Fitting a helical minibinder to ribosomal protein bL17

A surface crowded with arginine and lysine poses an awkward chemical problem. A binder has to cover the hydrophobic patches between those charges without leaving any charged group cut off from both water and a partner. This largely helical site on large ribosomal subunit protein bL17 is such a surface.

Target sequence: MRHRVDGRHFGRTANQRKALLRGLLASLIKYERIETTVAKAKAVKELADRLVTFGKKGDLHSRRLALSYLPDKELIRKLFTEIAPRFRDRNGGYVRVVRTGFRIKDSAPMAILEFVDYKKPEKQEKKSE

The starting minibinder has 94 residues and meets the target mainly through its first two helices.

Starting sequence: PSPEERFARARDRSLRHLLRRVIAFAREMLEEYRRLKAAGDEEGARRALAEFLEYAYLMYAFFRDTPGGAVVQALIEELRRILEEGERAAEAEQ

Here is the predicted structure of the unmutated complex.
């Protein structure tokens, strides 16, 4: 009777999944390009596209909505002042999911999640040195 | 209407938008599932369902305690049943 499991299991794990999505969303806003599983990338993309739409409006109401998705004032400030203005002339599709292959450990399908205008940093040798 | 009521309405509209995206993705996945089954690709069909299920569980976090949550939960339960039936069939063939 596997379908007799009630929604309490969904409820208990939903807080963990919400925290996971918020962490990935924060990383996307901070680094503007991250790698994760395809499923996580698609979920984060939906949230990120909404956040950019709120940032393009830029009013206090939209800022309150954005904070309800990601309660991090500094990252929401970056979204509103640095990221959203880059998309003034685009309607939707601000973030893309690019499949990159499978993770060896568990064969999970992997993807790059990035803003569609992402440009690689100029050569700075921090990681190589 | 009060400021809190206006915010709640705006939040509800945003959640309905997300729910429409979940439903749209479910339709795309079912179309892909049918295509893979018709091609005889049982493994690909199973992976497509599993991928959607992970996505749906993640999105459920934003529908908790709303009518949309019940919709997403029902969808998840149905797709889990389909996956479990497919795994039993594959195991029985060994």
């Amino acid at each position: 009777m596997r379908h007799r499991v009630d929604g309490r299991h969904f409820g208990r794990t939903a807080n963990q999944r919400k925290a996971l999505l918020r962490g990935l969303l924060a990383s996307l806003i901070k680094y503007e390009r991250i790698e994760t599983t395809v499923a996580k990338a698609k979920a984060v993309k939906e949230l990120a596209d909404r956040l950019v739409t709120f940032g393009k409006k830029g009013d206090l109401h939209s800022r309150r909505l954005a904070l309800s998705y990601l309660p991090d004032k500094e990252l929401i400030r970056k979204l509103f002042t640095e990221i959203a203005p880059r998309f003034r002339d685009r309607n939707g599709g601000y973030v893309r999911v690019v499949r990159t292959g499978f993770r060896i450990k568990d064969s999970a399908p992997m993807a790059i999640l990035e803003f569609v205008d992402y440009k690689k940093p100029e050569k700075q040798e921090k990681k190589s040195e | 209407p009060s400021p809190e009521e206006r915010f709640a309405r705006a939040r509800d509209r945003s959640l309905r938008h997300l729910l429409r995206r979940v439903i749209a993705f479910a339709r795309e996945m079912l179309e892909e599932y049918r295509r893979l089954k018709a091609a005889g690709d049982e493994e690909g069909a199973r992976r497509a369902l599993a991928e959607f299920l992970e996505y749906a569980y993640l999105m459920y976090a934003f529908f908790r305690d709303t009518p949309g949550g019940a919709v997403v939960q029902a969808l998840i339960e149905e797709l889990r049943r389909i996956l479990e039936e497919g795994e039993r069939a594959a195991e029985a063939e060994q």

All structures and outcomes here are predictions, and none rests on a binding measurement. Each trial makes mutations in the binder and is compared with the template, the best design so far.

1. Q: What does Phe7Tyr, early in helix 1, do? A: The predicted effect is positive, and this variant becomes the template. Tyrosine keeps phenylalanine's packing against target Arg64 and Leu65 and also reaches His61. The added reach of its hydroxyl plausibly outweighs the loss of a salt bridge between binder Glu54 and target Lys40.

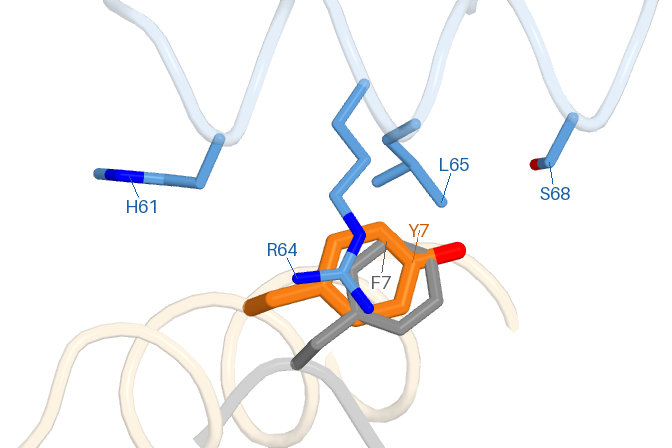
Phe7Tyr, with the old side chain in gray, the new one in orange, and target His61, Arg64, Leu65 and Ser68 in blue. Here and below, any dashes link polar atoms that lie close in one sampled model; only those that persist from model to model count as bonds in the text.

2. Q: How does Leu18Trp/Tyr60Leu fare? A: It is predicted to be severely damaging. In the template, binder Leu18 nestles against target Glu46, Arg50 and Tyr69, while binder Tyr60 has no lasting partner. The variant cannot be placed reliably on the target, so crowding by the large indole is only a guess.

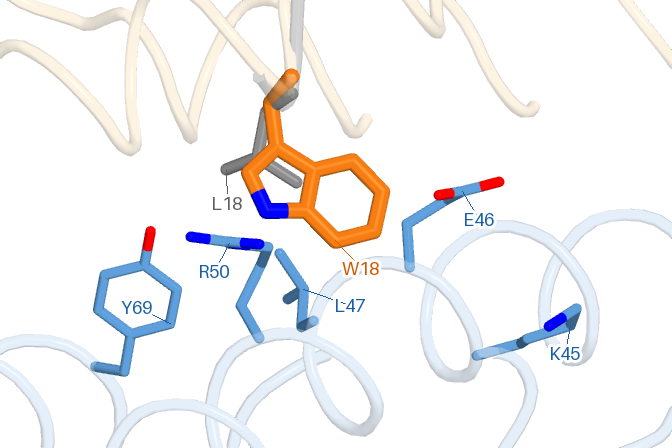
Leu18Trp, laid onto the template's pose, among target Glu46, Leu47, Arg50 and Tyr69.

3. Q: What about two amides, Leu18Gln/Arg64Asn? A: The modelled interface deteriorates. Binder Gln18 hydrogen-bonds to the backbone of target Glu46 but no longer packs against Tyr69. On helix 2, the shorter Asn64 loses arginine's hydrogen bond to target Asn15 and only grazes Ala14. Either mutation could be responsible.

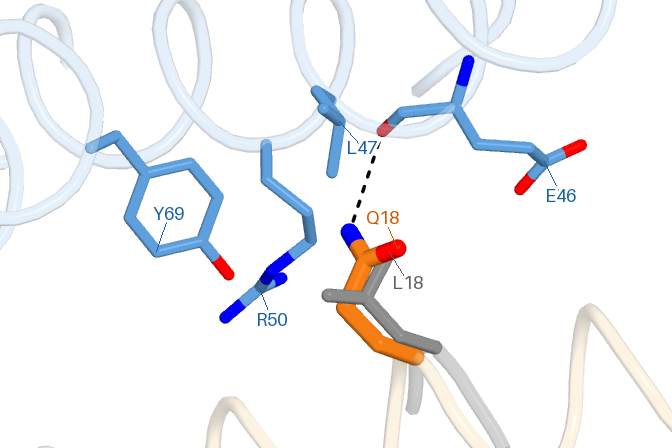
Leu18Gln beside target Glu46, Leu47, Arg50 and Tyr69.

4. Q: What happens with Arg64Thr alone? A: It is predicted to be tolerated, and the template stays. Threonine gives up the contacts with target Ala14 and Asn15 at no evident cost. This suggests that the polar Gln18 is the likelier liability in trial 3.

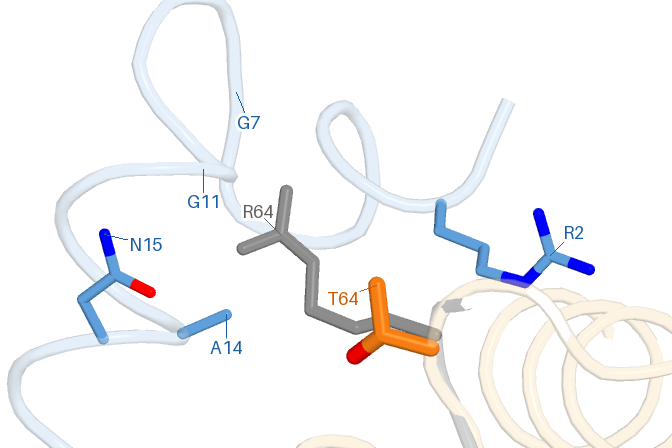
Arg64Thr near target Gly11, Ala14 and Asn15.

5. Q: How does helix 2 take Tyr57Ser/Phe62Tyr/Arg64Ser? A: The variant is far inferior by the score. Binder Tyr62 extends its packing from target Leu47 to Leu21 and Tyr69, but binder Ser57 hardly reaches target Arg17, and binder Ser64 disengages. Burying a hydroxyl among leucines may be costly, though the mutations cannot be separated.

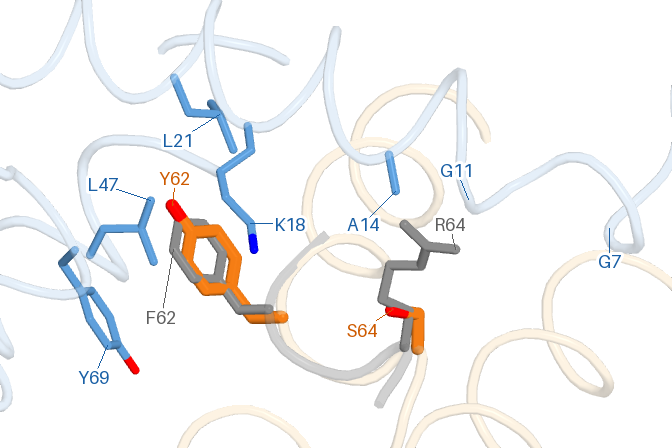
Phe62Tyr/Arg64Ser with target Ala14, Leu21, Leu47 and Tyr69.

6. Q: Does Tyr57Ile make a difference? A: The predicted effect is neutral, so the template keeps tyrosine. Isoleucine still rests against target Arg17, and binder Arg80 picks up target Phe10. An aromatic ring appears unnecessary here.

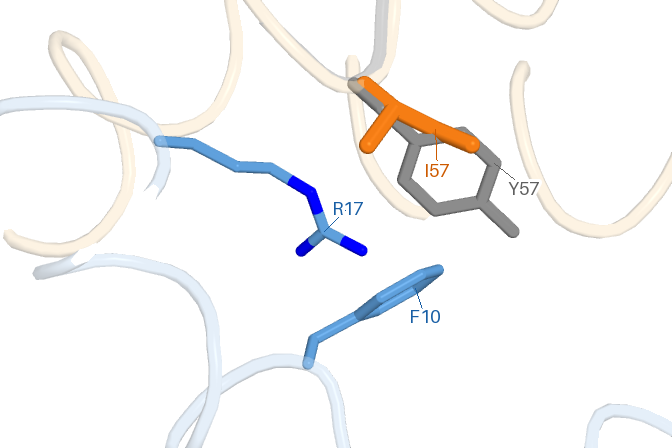
Tyr57Ile beside target Phe10 and Arg17.

7. Q: What comes of Ser14Tyr/Leu58Ile? A: The pair is predicted to diminish binding sharply. Binder Ser14 normally hydrogen-bonds to target Arg50 and Tyr69, while binder Leu58 fits among target Arg17, Leu21, Lys40 and Ala43. Extra bulk or altered branching could spoil those fits, but no dependable bound structure emerges to show which.

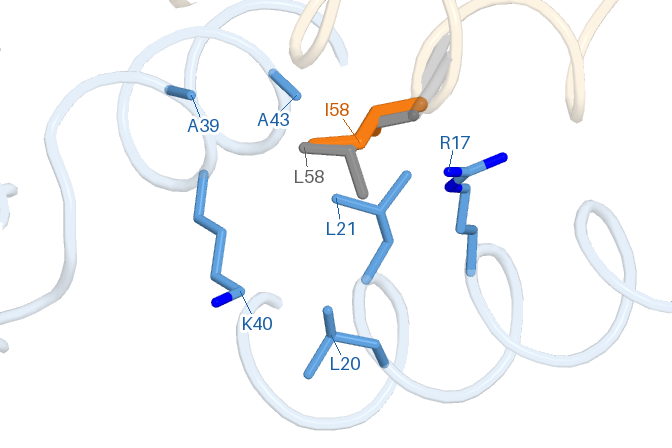
Leu58Ile, laid onto the template's pose, among target Arg17, Leu21, Lys40 and Ala43.

8. Q: And two glycines, Tyr7Gly/Ala61Gly? A: The predicted effect is negative. Binder position 7 loses its hold on target His61, Arg64 and Leu65. Binder position 61, formerly against target Ala14 and Lys18, now only brushes the lysine. Besides removing packing, glycine may make both helices less stable.

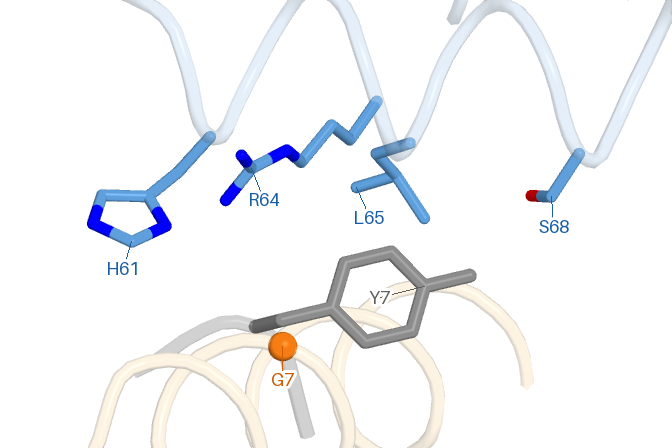
Tyr7Gly opposite target His61, Arg64 and Leu65.

9. Q: How does helix 1 take Arg13Glu/Leu18Ile? A: The modelled interface improves, and both mutations enter the template. Binder Arg13 sits near the equally positive target Lys57, so glutamate probably relieves repulsion, even though it makes little contact. Binder Ile18 stays against target Arg50 and Tyr69, and binder Phe63 now meets target Leu47. Neither mutation can claim the gain alone.

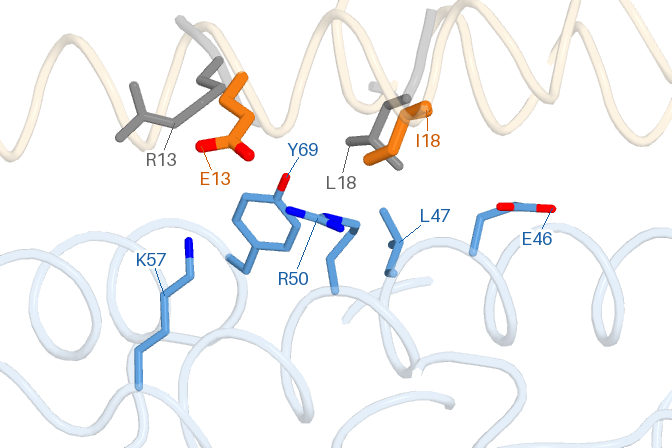
Arg13Glu/Leu18Ile with target Leu47, Arg50, Lys57 and Tyr69.

10. Q: What does Glu54Val/Ala61Ser bring? A: It is about level by the score and is not kept. Binder Val54 preserves the contact with target Ala39, and binder Ser61 adds a hydrogen bond to target Arg17. Binder Glu51 loses its salt bridge to target Arg99, so gains and losses may cancel.

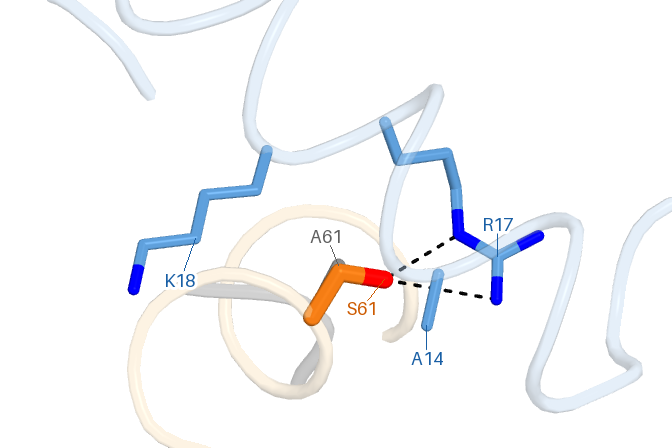
Ala61Ser beside target Ala14, Arg17 and Lys18.

11. Q: What about three new charges, Ser14Asp/Tyr57Arg/Ala61Asp? A: The combination is predicted to boost binding and becomes the template. Binder Asp14 turns serine's hydrogen bond with target Arg50 into a salt bridge and keeps the bond to Tyr69. Binder Asp61 forms a salt bridge with target Arg17, against which binder Arg57 also packs despite their like charges. Pairing carboxylates with the target's arginines is a plausible explanation, though no mutation is isolated.

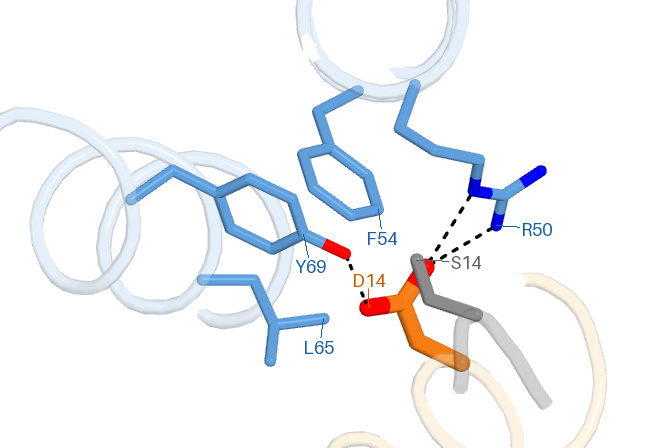
Ser14Asp among target Arg50, Phe54, Leu65 and Tyr69.

12. Q: Where does Phe25Trp/Asp61Glu/Phe62Tyr lead? A: The modelled interface deteriorates badly. Binder Trp25 adds packing against target Glu46, and binder Tyr62 hydrogen-bonds to the backbone of target Tyr69. However, the longer Glu61 loses the salt bridge to target Arg17, and binder Glu4 loses its bridge to target Arg64. The new contacts apparently fail to compensate.

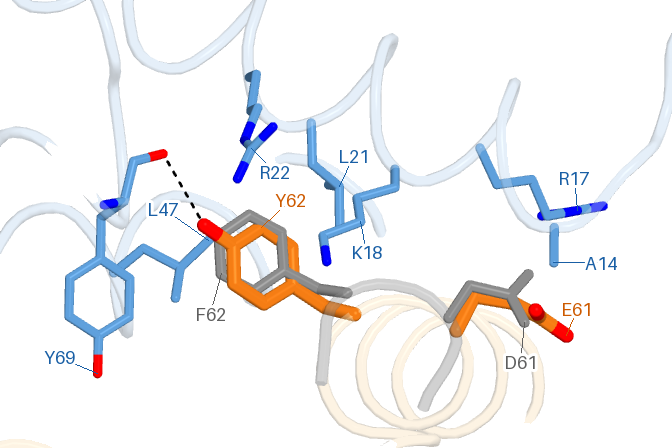
Asp61Glu/Phe62Tyr with target Arg17, Leu21, Leu47 and Tyr69.

13. Q: What does Ile18Lys do on its own? A: The predicted effect is strongly negative. Lysine forms a salt bridge and a backbone hydrogen bond with target Glu46, but abandons isoleucine's packing against Leu47 and Tyr69. As with glutamine, polar bonds seem a poor exchange for a compact hydrophobic fit.

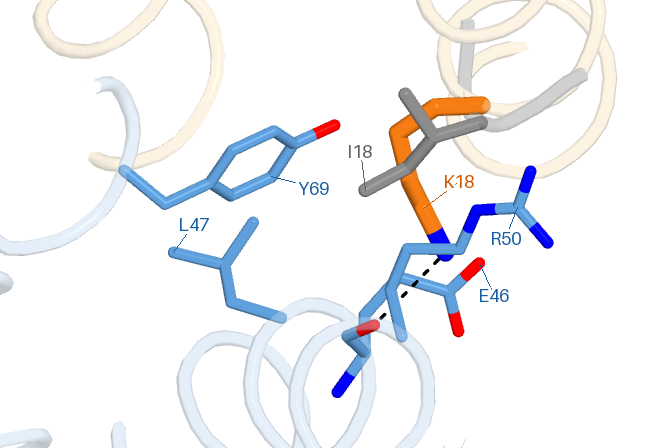
Ile18Lys among target Glu46, Leu47, Arg50 and Tyr69.

14. Q: What follows from replacing two rings, Tyr7Gln/Phe62Thr? A: Predicted binding diminishes greatly. In the template, binder Tyr7 covers the patch around target Leu65, and binder Phe62 lies against target Lys18, Leu21, Leu47 and Tyr69. Smaller polar residues presumably cannot replace that surface, although the variant's placement is too uncertain to inspect.

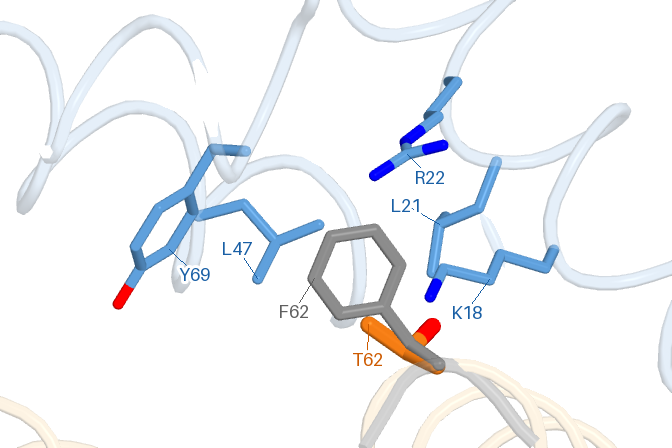
Phe62Thr, laid onto the template's pose, near target Lys18, Leu21, Leu47 and Tyr69.

15. Q: How does Phe63Met compare? A: It is inferior by the score. Methionine fails to maintain the ring's contact with target Leu47, and binder Ile18 loses that leucine too. The rigid ring may help organize this hydrophobic cluster.

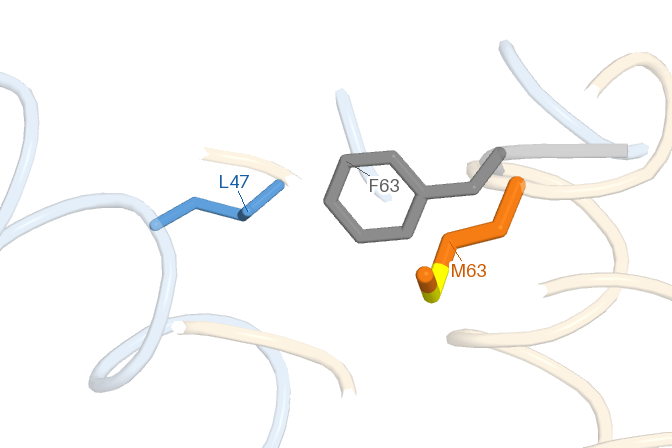
Phe63Met near target Leu47.

16. Q: What is the result of Tyr7Phe/Arg57Glu? A: The pair is predicted to be highly damaging. Binder Glu57 replaces a like-charge pairing with a salt bridge to target Arg17, which looks attractive, while binder Phe7 loses target His61. That loss agrees with trial 1, but the contacts do not readily explain so large a drop.

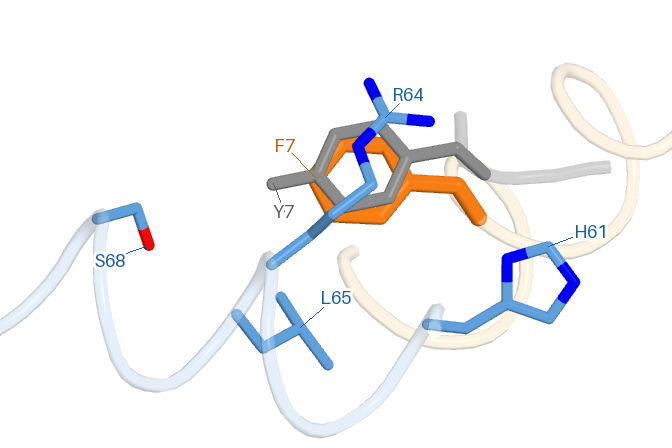
Tyr7Phe beside target His61, Arg64, Leu65 and Ser68.

17. Q: How does Asp14Phe/Leu58Tyr/Phe62Tyr fare? A: By the score, it is far inferior. The mutations remove the carboxylate paired with target Arg50 and enlarge the side chains facing target Ala43 and Leu47. Lost charge pairing and crowding are both plausible, but there is no trustworthy bound arrangement to confirm either.

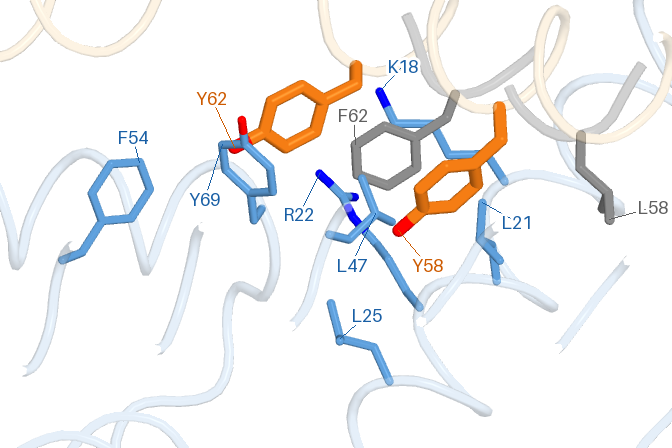
Leu58Tyr/Phe62Tyr, laid onto the template's pose, with target Lys18, Leu21, Leu47 and Tyr69.

18. Q: What about the more hydrophobic Arg11Ile/Tyr55Phe/Arg64Phe? A: The modelled interface deteriorates. Each new side chain keeps its predecessor's target partners: Leu65 for Ile11, Lys42 and Ala43 for Phe55, and Ala14 for Phe64. Target Glu46 trades contact with binder Met59 for binder Phe55. These shifts offer no clear explanation.

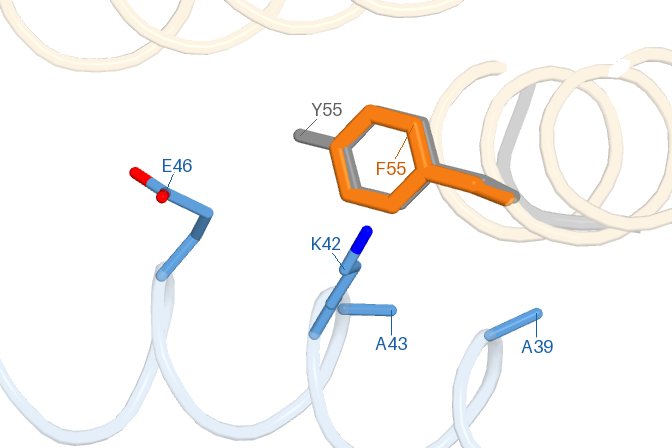
Tyr55Phe beside target Ala39, Lys42, Ala43 and Glu46.

19. Q: Does the charge reversal Arg9Glu matter? A: It is predicted to be tolerated, with no real gain, and the template stands. Neither residue engages the target consistently from this spot on helix 1, which probably explains the indifference.

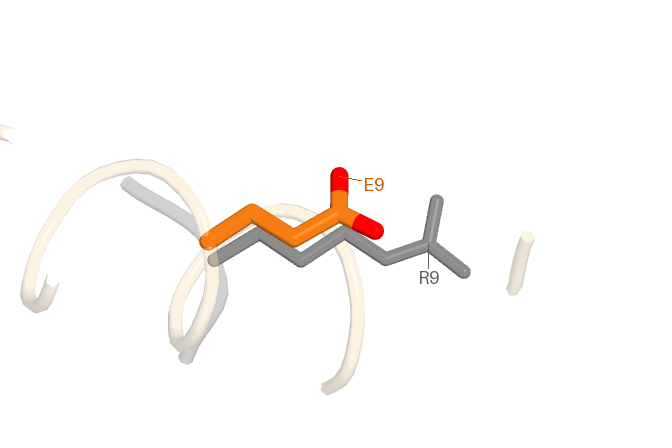
Arg9Glu, with no target residue close enough to be drawn.

The best design is the one from trial 11, which carries Phe7Tyr/Arg13Glu/Ser14Asp/Leu18Ile/Tyr57Arg/Ala61Asp. It is far superior to the start by the score, and its interface is predicted with confidence.

Final sequence: PSPEERYARARDEDLRHILRRVIAFAREMLEEYRRLKAAGDEEGARRALAEFLEYARLMYDFFRDTPGGAVVQALIEELRRILEEGERAAEAEQ

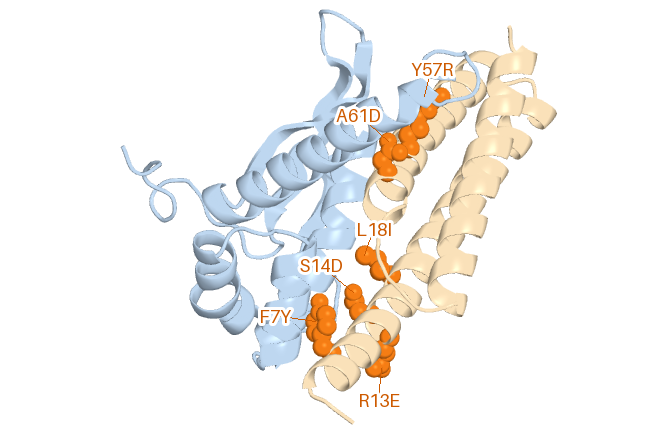
The whole final complex, with the target in pale blue, the binder in pale orange and side chains that differ from the start as orange spheres.

For this target, the predictions favor a closely fitted hydrophobic center. Binder Ile18, Phe62 and Phe63 gather around target Leu47, and binder Leu58 sits against target Ala43. Single mutations support isoleucine over lysine at binder position 18, phenylalanine over methionine at 63, and tyrosine over phenylalanine at 7, where it reaches target His61.

Around that center, they favor acids placed near the target's positive charges: binder Asp14 at target Arg50, binder Asp61 at target Arg17, and binder Glu13 near target Lys57. This evidence comes from combined mutations. Binder Glu4, Arg21, Glu51 and Glu54 supply further salt bridges, while positions 9, 57 and 64 each tolerate the one substitution tried there alone.

The predictions argue against polar or very bulky residues at binder position 18, and against losing Tyr7. Every variant that replaces binder Leu58 or Phe62, or puts a ring at position 14, is far inferior, though always alongside other mutations. Finally, a new salt bridge is no guarantee: binder Lys18 and Glu57 each form one, and both belong to designs predicted to bind much less well.